# Tuning an antibody against a PadR family regulator

The target was a bacterial PadR family transcriptional regulator: MNNDTQMMKGILEGCILKIISEEELYGYKTVERLNQIGFNVNEATVYPILTRLENKGHLKVEKRPSPLGPMRKYYFVTPDGQVNLQEFQETWLRMMKMVNELMVVDDYDNQK

The starting binder was an antibody Fv, numbered sequentially along each chain: VH: QITLKESGPTLVKPTQTLTLTCTFSGFSSDIDNVSLSWIRQPPGKALEWLASILDTDTKNYNPSLKSRLTVTKDTSKNQVVLTMTNMDPVDTATYYCARLVDGIILYWGQGTLVTVSS VL: DIQMTQSPSSLSTSVGDRVTITCRASQDIGKWLAWYQQKPGKAPKLLIYDATNLDSGVASRFSGSGSGTDFTFTISSLQPEDVATYFCQQALSSPATFGQGTKLEIK

Predicted starting complex, target first:
């Protein structure tokens, strides 16, 4: 199992919420934006998360025409979603400090 | 991960009906997101779109072939079936099924060559 | 039906060279154009959608530009693995239609 994939799943929901808060995105464009950052995901990973965020009330959907179909679902962060994003950002900063303090990076720099 | 595989006869006689099945598999968490197209490519020629069936079960057909085509979907079997009547040697082609994602033809099956000859 | 006219029909050039392929639509298709790569005996692979958007996992040397009726596909520096046939597809209206392709070879 790719340990990288398991760690990415733990933070991916908050990251998706963040990038959607910054611009109008539809499903596949969201995948592209994550991969531009370096996540290495596909729609099978991202679309269930988008659906879950919608069901939680953190995202809302606007359907827009796509000429060959199906309609494109555009996602927008709701007020509740903005609160959740802020909570995620605060939690991430705390976790980042804890993990960085625990991990001894200086001894491992020689491996890179 | 969703995969697509075309199956059906490789040789068909003129006037016969071709039936091709596209079996899709992998992790699909939402059946409503499954939209598929059938596309063919005669040897050495351009791709030709045949039909689509959308996640809403809306069906679209190439107008030049509409009277000969039927597409159906059986999500309990993870299958989409294309039927094409009155086959002719000019219909010899590789037939692909492909997945539409947000109106983009994104994933293609390997294709199956169908030869029509007497 | 929207006709897609692609040029050149074939191209032979050297590793490291810039490759340019054009596609013209018989009517305005806005941004609704895709580019595909097809290697012999294989299914097409999407490279570019919505005229300019590079698909995930596609090398950054590939790019697309244009809107309306005139579109360009570019490989900034040709690599050996880029030997293939390339074709465009309009996504504006049914039926979806494809260019005849450009066969790319290395000298």
């Amino acid at each position: 199992m790719n340990n990288d994939t398991q760690m990415m799943k733990g933070i991916l929901e908050g990251c998706i919420l963040k990038i959607i808060s910054e611009e109008e995105l539809y499903g596949y464009k969201t995948v592209e934006r994550l991969n531009q950052i370096g996540f290495n995901v596909n729609e099978a990973t991202v679309y269930p998360i988008l659906t879950r965020l919608e069901n939680k009330g953190h995202l809302k959907v606007e359907k827009r025409p796509s000429p060959l179909g199906p309609m494109r679902k555009y996602y927008f962060v709701t007020p509740d979603g903005q609160v959740n994003l802020q909570e995620f950002q605060e939690t991430w900063l705390r976790m980042m400090k804890m993990v960085n303090e625990l991990m001894v990076v200086d001894d491992y720099d020689n491996q890179k | 991960q969703i995969t697509l595989k075309e199956s059906g006869p490789t040789l068909v006689k003129p006037t016969q009906t071709l039936t091709l099945t596209c079996t899709f598999s992998g992790f699909s968490s939402d059946i409503d997101n499954v939209s598929l197209s059938w596309i063919r490519q005669p040897p050495g020629k351009a791709l030709e779109w045949l039909a689509s069936i959308l996640d809403t079960d809306t069906k679209n057909y190439n107008p030049s072939l509409k009277s000969r085509l039927t597409v159906t979907k059986d999500t309990s079997k993870n299958q989409v079936v294309l039927t094409m009547t009155n086959m002719d040697p000019v219909d010899t082609a590789t037939y692909y099924c492909a997945r539409l994602v947000d109106g983009i033809i994104l994933y293609w099956g390997q294709g199956t060559l169908v030869t029509v000859s007497s | 039906d929207i006709q897609m006219t692609q040029s050149p029909s074939s191209l032979s050039t050297s590793v490291g060279d810039r490759v340019t392929i054009t596609c013209r639509a018989s009517q305005d298709i806005g941004k609704w154009l895709a580019w595909y790569q097809q290697k012999p005996g294989k299914a097409p692979k999407l490279l570019i959608y919505d005229a300019t958007n590079l698909d995930s996992g596609v090398a950054s040397r590939f790019s697309g530009s244009g809107s309306g009726t005139d579109f360009t596909f570019t490989i900034s520096s040709l690599q050996p693995e880029d030997v293939a046939t390339y074709f465009c597809q309009q996504a504006l209206s049914s039926p979806a239609t494809f260019g005849q392709g450009t066969k790319l070879e290395i000298k």

The target site combined tyrosines (Y26, Y28, Y47), charged residues (K29, E32, E43, R72) and a largely nonpolar loop from P65 to P70. All structures and binding changes here were computed predictions, unconfirmed by experiment.

## Light-chain Y to R at position 49, D to Y at 50, D to M at 55

Light-chain Y49 and D55 touched target Y28, Y49 hydrogen-bonded to target E32, and D50 bonded to target Y26 and R72. The variant underperformed the start badly in silico. No reliable pose emerged, possibly because so many polar pairings vanished together.

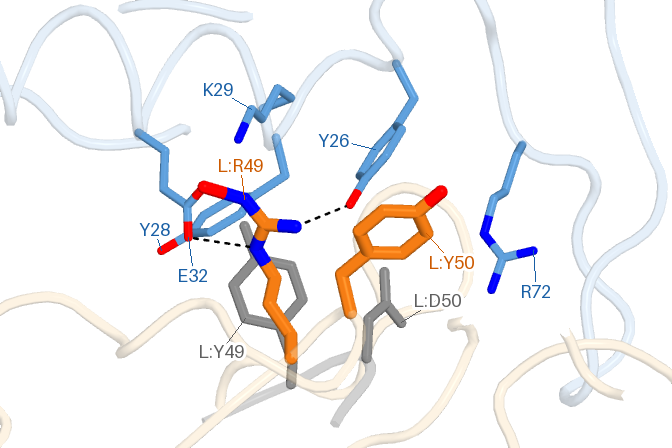
Light-chain Y to R at position 49 and D to Y at 50 (old gray, new orange), with target Y26, Y28, E32 and R72 in blue. In every panel, a dashed line is a polar contact in that particular model; the description keeps to bonds found in a majority of the models.

## Light-chain D to F at position 50, D to S at 55, S to D at 94

Light-chain D50 formed a salt bridge with target R72, D55 bonded to target Y28, and S94 grazed target L68. These mutations were predicted to impair binding severely. The pose was uncertain, though losing the salt bridge was a plausible cause.

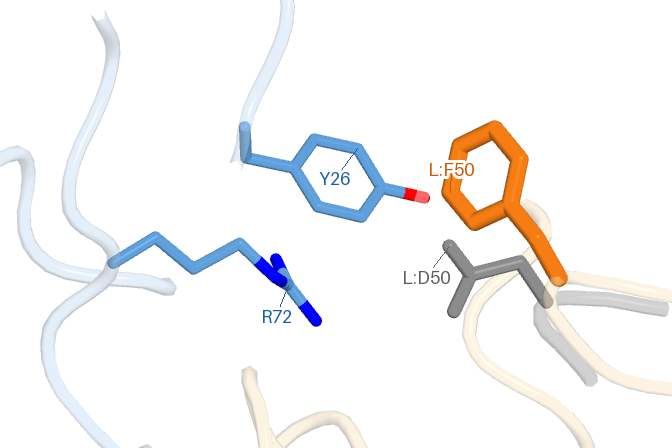
Light-chain D to F at position 50, with target Y26 and R72.

## Light-chain S to H at position 93

This serine only brushed target L68. Predicted binding stayed about level, so the start remained the running best. Histidine merely skimmed target P67, suggesting a peripheral position.

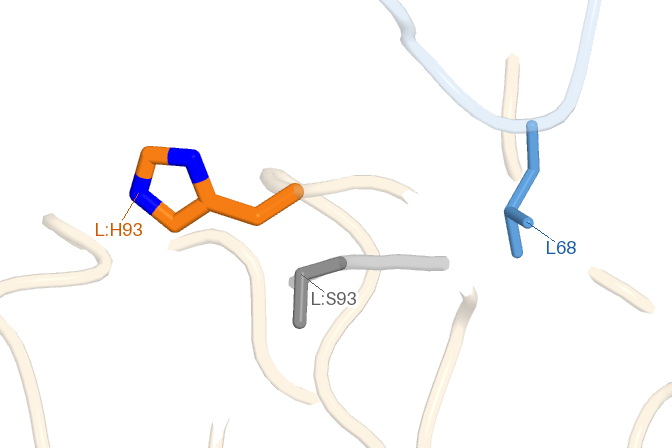
Light-chain S to H at position 93, with target L68.

## Light-chain W to Y at position 32

The CDR-L1 tryptophan lay against target P67 and R72. The modelled interface improved, making this the running best. Tyrosine kept the P67 contact; aromatic rings stack well on proline, and the smaller one may have fitted more comfortably.

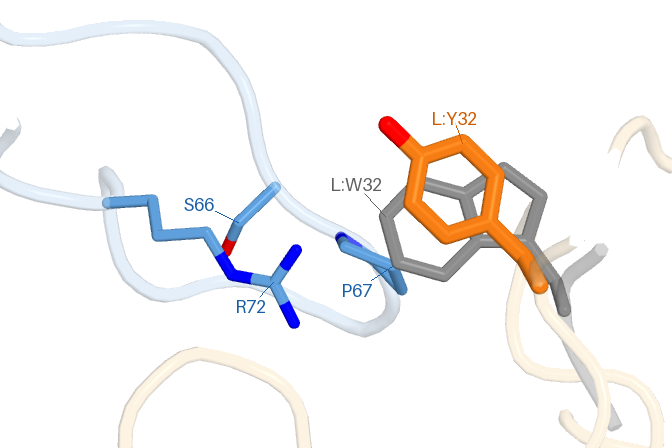
Light-chain W to Y at position 32, with target S66, P67 and R72.

## Heavy-chain I to W at position 104

This CDR-H3 isoleucine rested on target Y28. The mutation was computed to be unfavorable and was dropped. Tryptophan reached target Y26 and R72 instead, and even a hydrogen bond to Y26 apparently could not repay leaving Y28.

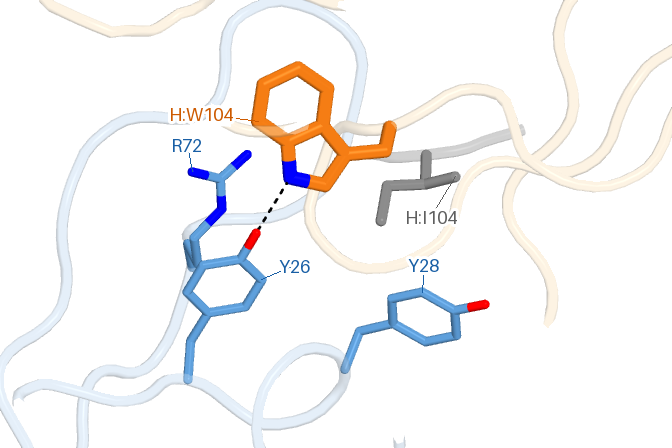
Heavy-chain I to W at position 104, with target Y26, Y28 and R72.

## Light-chain Y to M at position 32

The tyrosine sat against target P67. Methionine underperformed the running best in silico. It left P67 and only grazed target R72, consistent with the proline preferring a flat ring to a flexible chain.

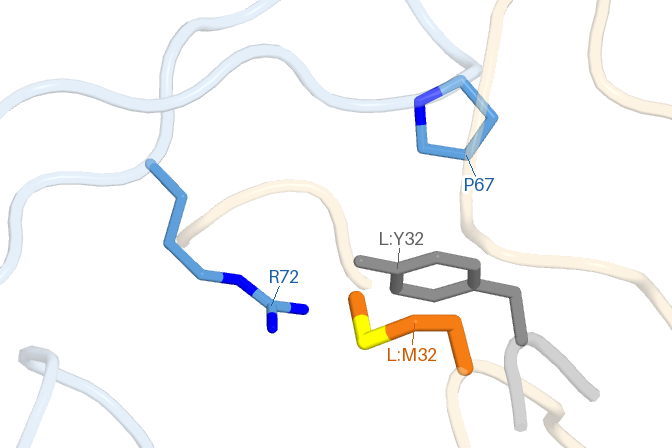
Light-chain Y to M at position 32, with target P67 and R72.

## Heavy-chain I to K at position 105, Y to W at 107

Heavy-chain I105 touched target L68, and Y107 hydrogen-bonded to target E43. The modelled interface deteriorated sharply. Without a dependable pose, the cause remained unclear, although a charge beside leucine could be costly.

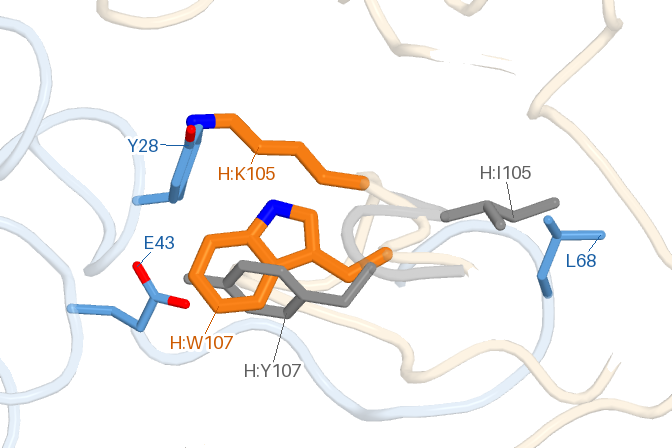
Heavy-chain I to K at position 105 and Y to W at 107, overlaid on the earlier pose with target Y28, E43 and L68.

## Light-chain Y to M at position 49, S to W at 56

Light-chain Y49, in the framework, contacted target Y28 and E32, while S56 bonded to target N35. The pair was computed to be strongly unfavorable. The variant could not be placed confidently; lost hydroxyls or tryptophan's bulk might explain why.

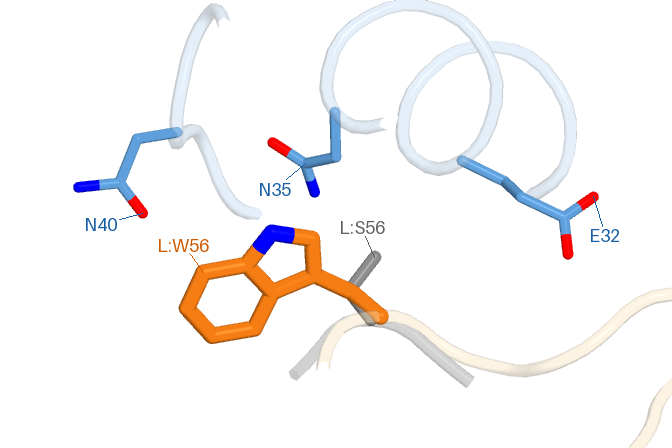
Light-chain S to W at position 56, with target E32, N35 and N40.

## Heavy-chain L to I at position 100, light-chain D to K at 55

Heavy-chain L100 skimmed target L68, and light-chain D55 hydrogen-bonded to target Y28. This variant outperformed the running best in silico and replaced it.

Isoleucine settled against target L68, lysine lay lightly beside target Y28 and E32, and light-chain S56 switched its hydrogen bonding from target N35 to E32. Closer packing or a friendlier charge near E32 could have helped, but neither mutation was tested alone.

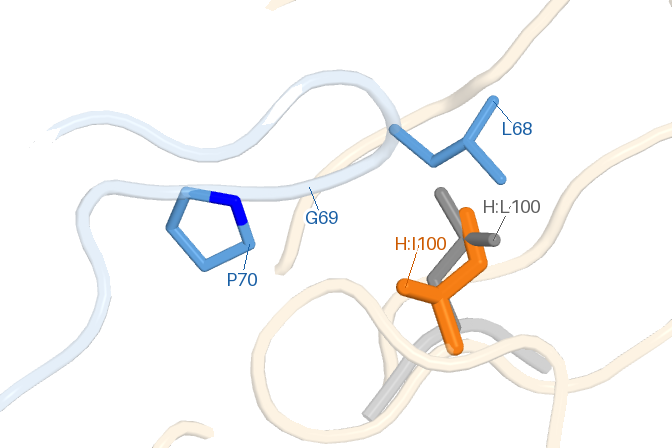
Heavy-chain L to I at position 100, with target L68, G69 and P70.

## Heavy-chain D to S at position 55

This CDR-H2 aspartate scarcely reached target P70. The mutation was computed to be roughly neutral and was not kept. Serine's contact was equally faint, so little seemed to depend on this side chain.

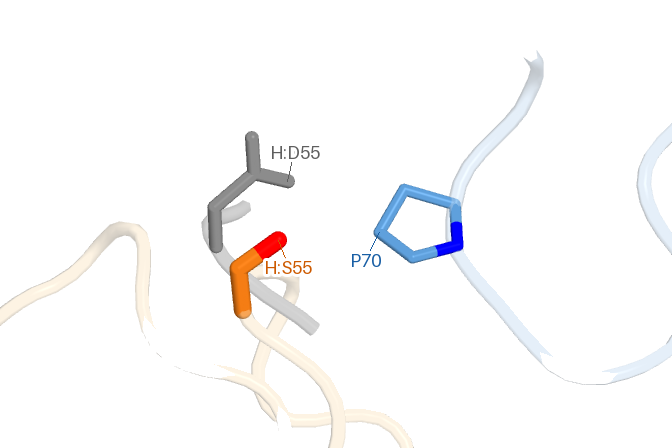
Heavy-chain D to S at position 55, with target P70.

## Heavy-chain L to N at position 106

The leucine leaned on target Y28. Asparagine was predicted to impair binding. It still touched Y28, but a polar amide probably suited the ring less well, and neighboring heavy-chain Y107 lost its hydrogen bond to target E43.

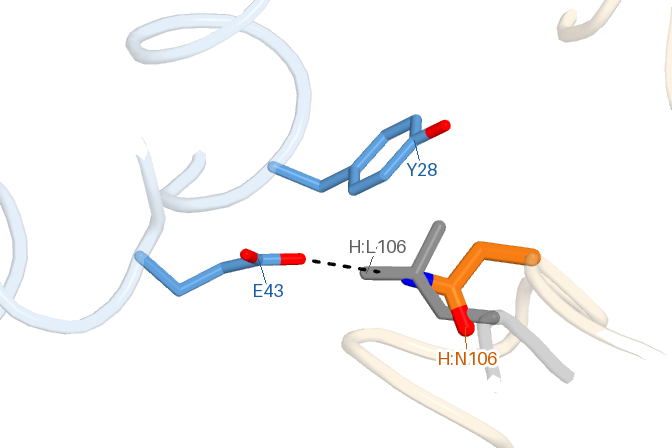
Heavy-chain L to N at position 106, with target Y28 and E43.

## Heavy-chain V to G at position 101, D to Y at 102, Y to R at 107

Heavy-chain V101 touched target Y28 and Y47, and Y107 bonded to target E43. Heavy-chain D102 hydrogen-bonded to target Y47, the Y28 backbone and, through its own backbone, R72. In silico, the variant underperformed by a wide margin. It gave no trustworthy pose, perhaps because this central network was disrupted.

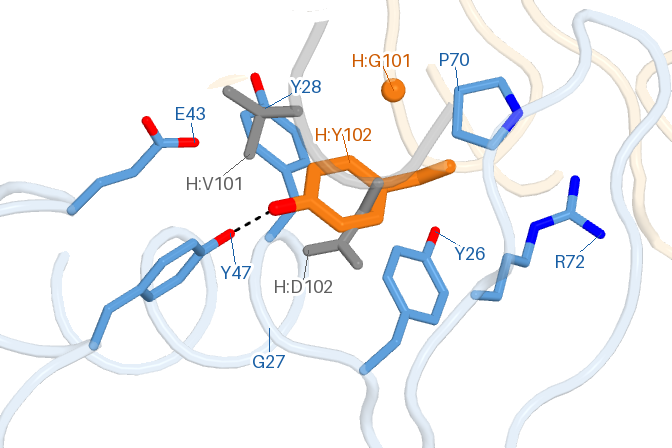
Heavy-chain V to G at position 101 and D to Y at 102, with target Y26, Y28, Y47 and R72.

## Heavy-chain I to A at position 31, I to P at 100, light-chain K to L at 55

Heavy-chain I31 contacted target Y47 and P48, I100 met target L68, and light-chain K55 brushed target Y28 and E32. The modelled interface deteriorated. Proline retained its partner and leucine packed against both of lysine's, but alanine lost steady contact and heavy-chain I104 left target Y28. Those losses may have outweighed the gains.

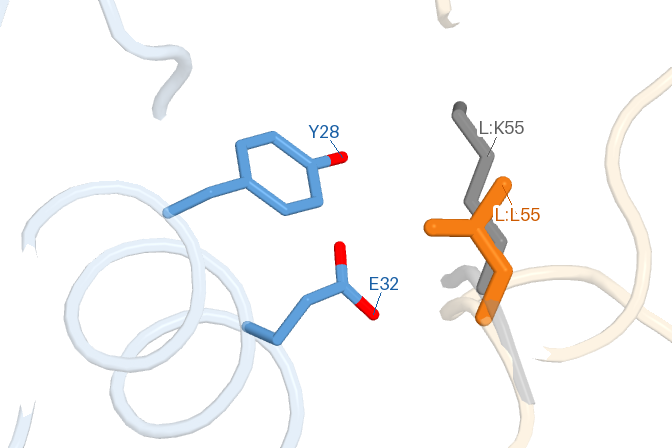
Light-chain K to L at position 55, with target Y28 and E32.

## Heavy-chain I to L at position 31, R to N at 99, I to W at 104

Heavy-chain I31 touched target Y47 and P48, R99 formed a salt bridge with target E43, and I104 met target Y28. The combination was computed to be unfavorable. Leucine and asparagine made no lasting contact, and tryptophan again moved to target Y26 and R72. Since tryptophan had already underperformed alone, the salt bridge's share was unclear.

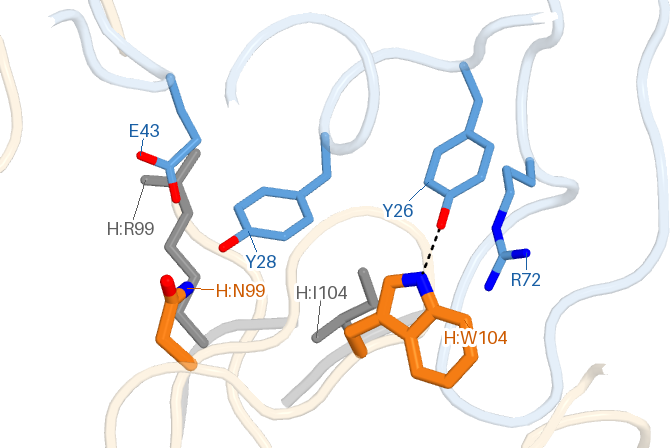
Heavy-chain R to N at position 99 and I to W at 104, with target Y26, Y28, E43 and R72.

## Heavy-chain D to I at position 30, Y to T at 107, light-chain P to S at 95

Of these residues, only heavy-chain Y107 steadily touched the target, at E43. The mutations were predicted to improve binding and were kept. Isoleucine and threonine made no stable contact, serine grazed target L68, and light-chain A91 gained packing there as light-chain A96 lost it. These contacts did not readily explain the improvement.

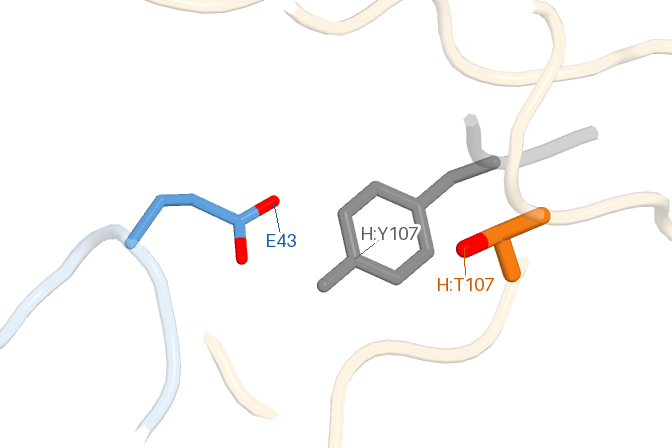
Heavy-chain Y to T at position 107, with target E43.

## What this target wants

That last variant was the overall best, far outperforming the start in silico, with a moderately confident interface. It carried heavy-chain I30, I100 and T107, and light-chain Y32, K55 and S95.

Final sequence: VH: QITLKESGPTLVKPTQTLTLTCTFSGFSSIIDNVSLSWIRQPPGKALEWLASILDTDTKNYNPSLKSRLTVTKDTSKNQVVLTMTNMDPVDTATYYCARIVDGIILTWGQGTLVTVSS VL: DIQMTQSPSSLSTSVGDRVTITCRASQDIGKYLAWYQQKPGKAPKLLIYDATNLKSGVASRFSGSGSGTDFTFTISSLQPEDVATYFCQQALSSSATFGQGTKLEIK

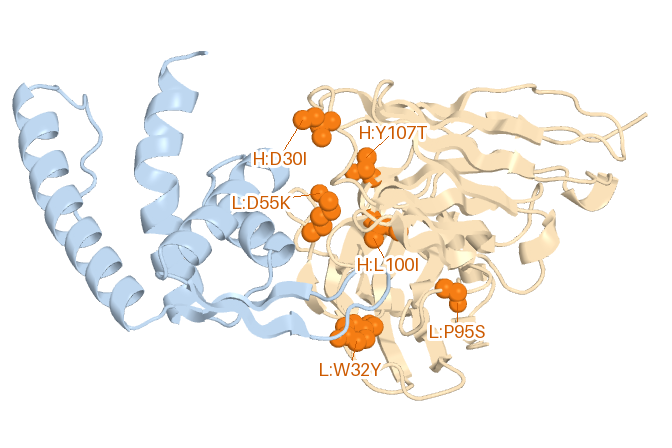
The final complex, with target pale blue, binder pale orange and mutated side chains as orange spheres.

The predictions favored aliphatic side chains in CDR-H3: heavy-chain V101, I104 and L106 against target Y28, and heavy-chain I100 and I105 against target L68. Target P67 was best served by tyrosine at light-chain 32.

Every running best also kept heavy-chain R99 opposite target E43, heavy-chain D102 among the target tyrosines, and light-chain D50 opposite target R72, although none was mutated alone. Near target E32, the best design had light-chain Y49, K55 and S56. A hydrogen bond from heavy-chain 107 appeared dispensable.

The predictions disfavored tryptophan at heavy-chain 104, asparagine at heavy-chain 106 and methionine at light-chain 32. The largest predicted losses came from combinations that replaced several contacting residues at once.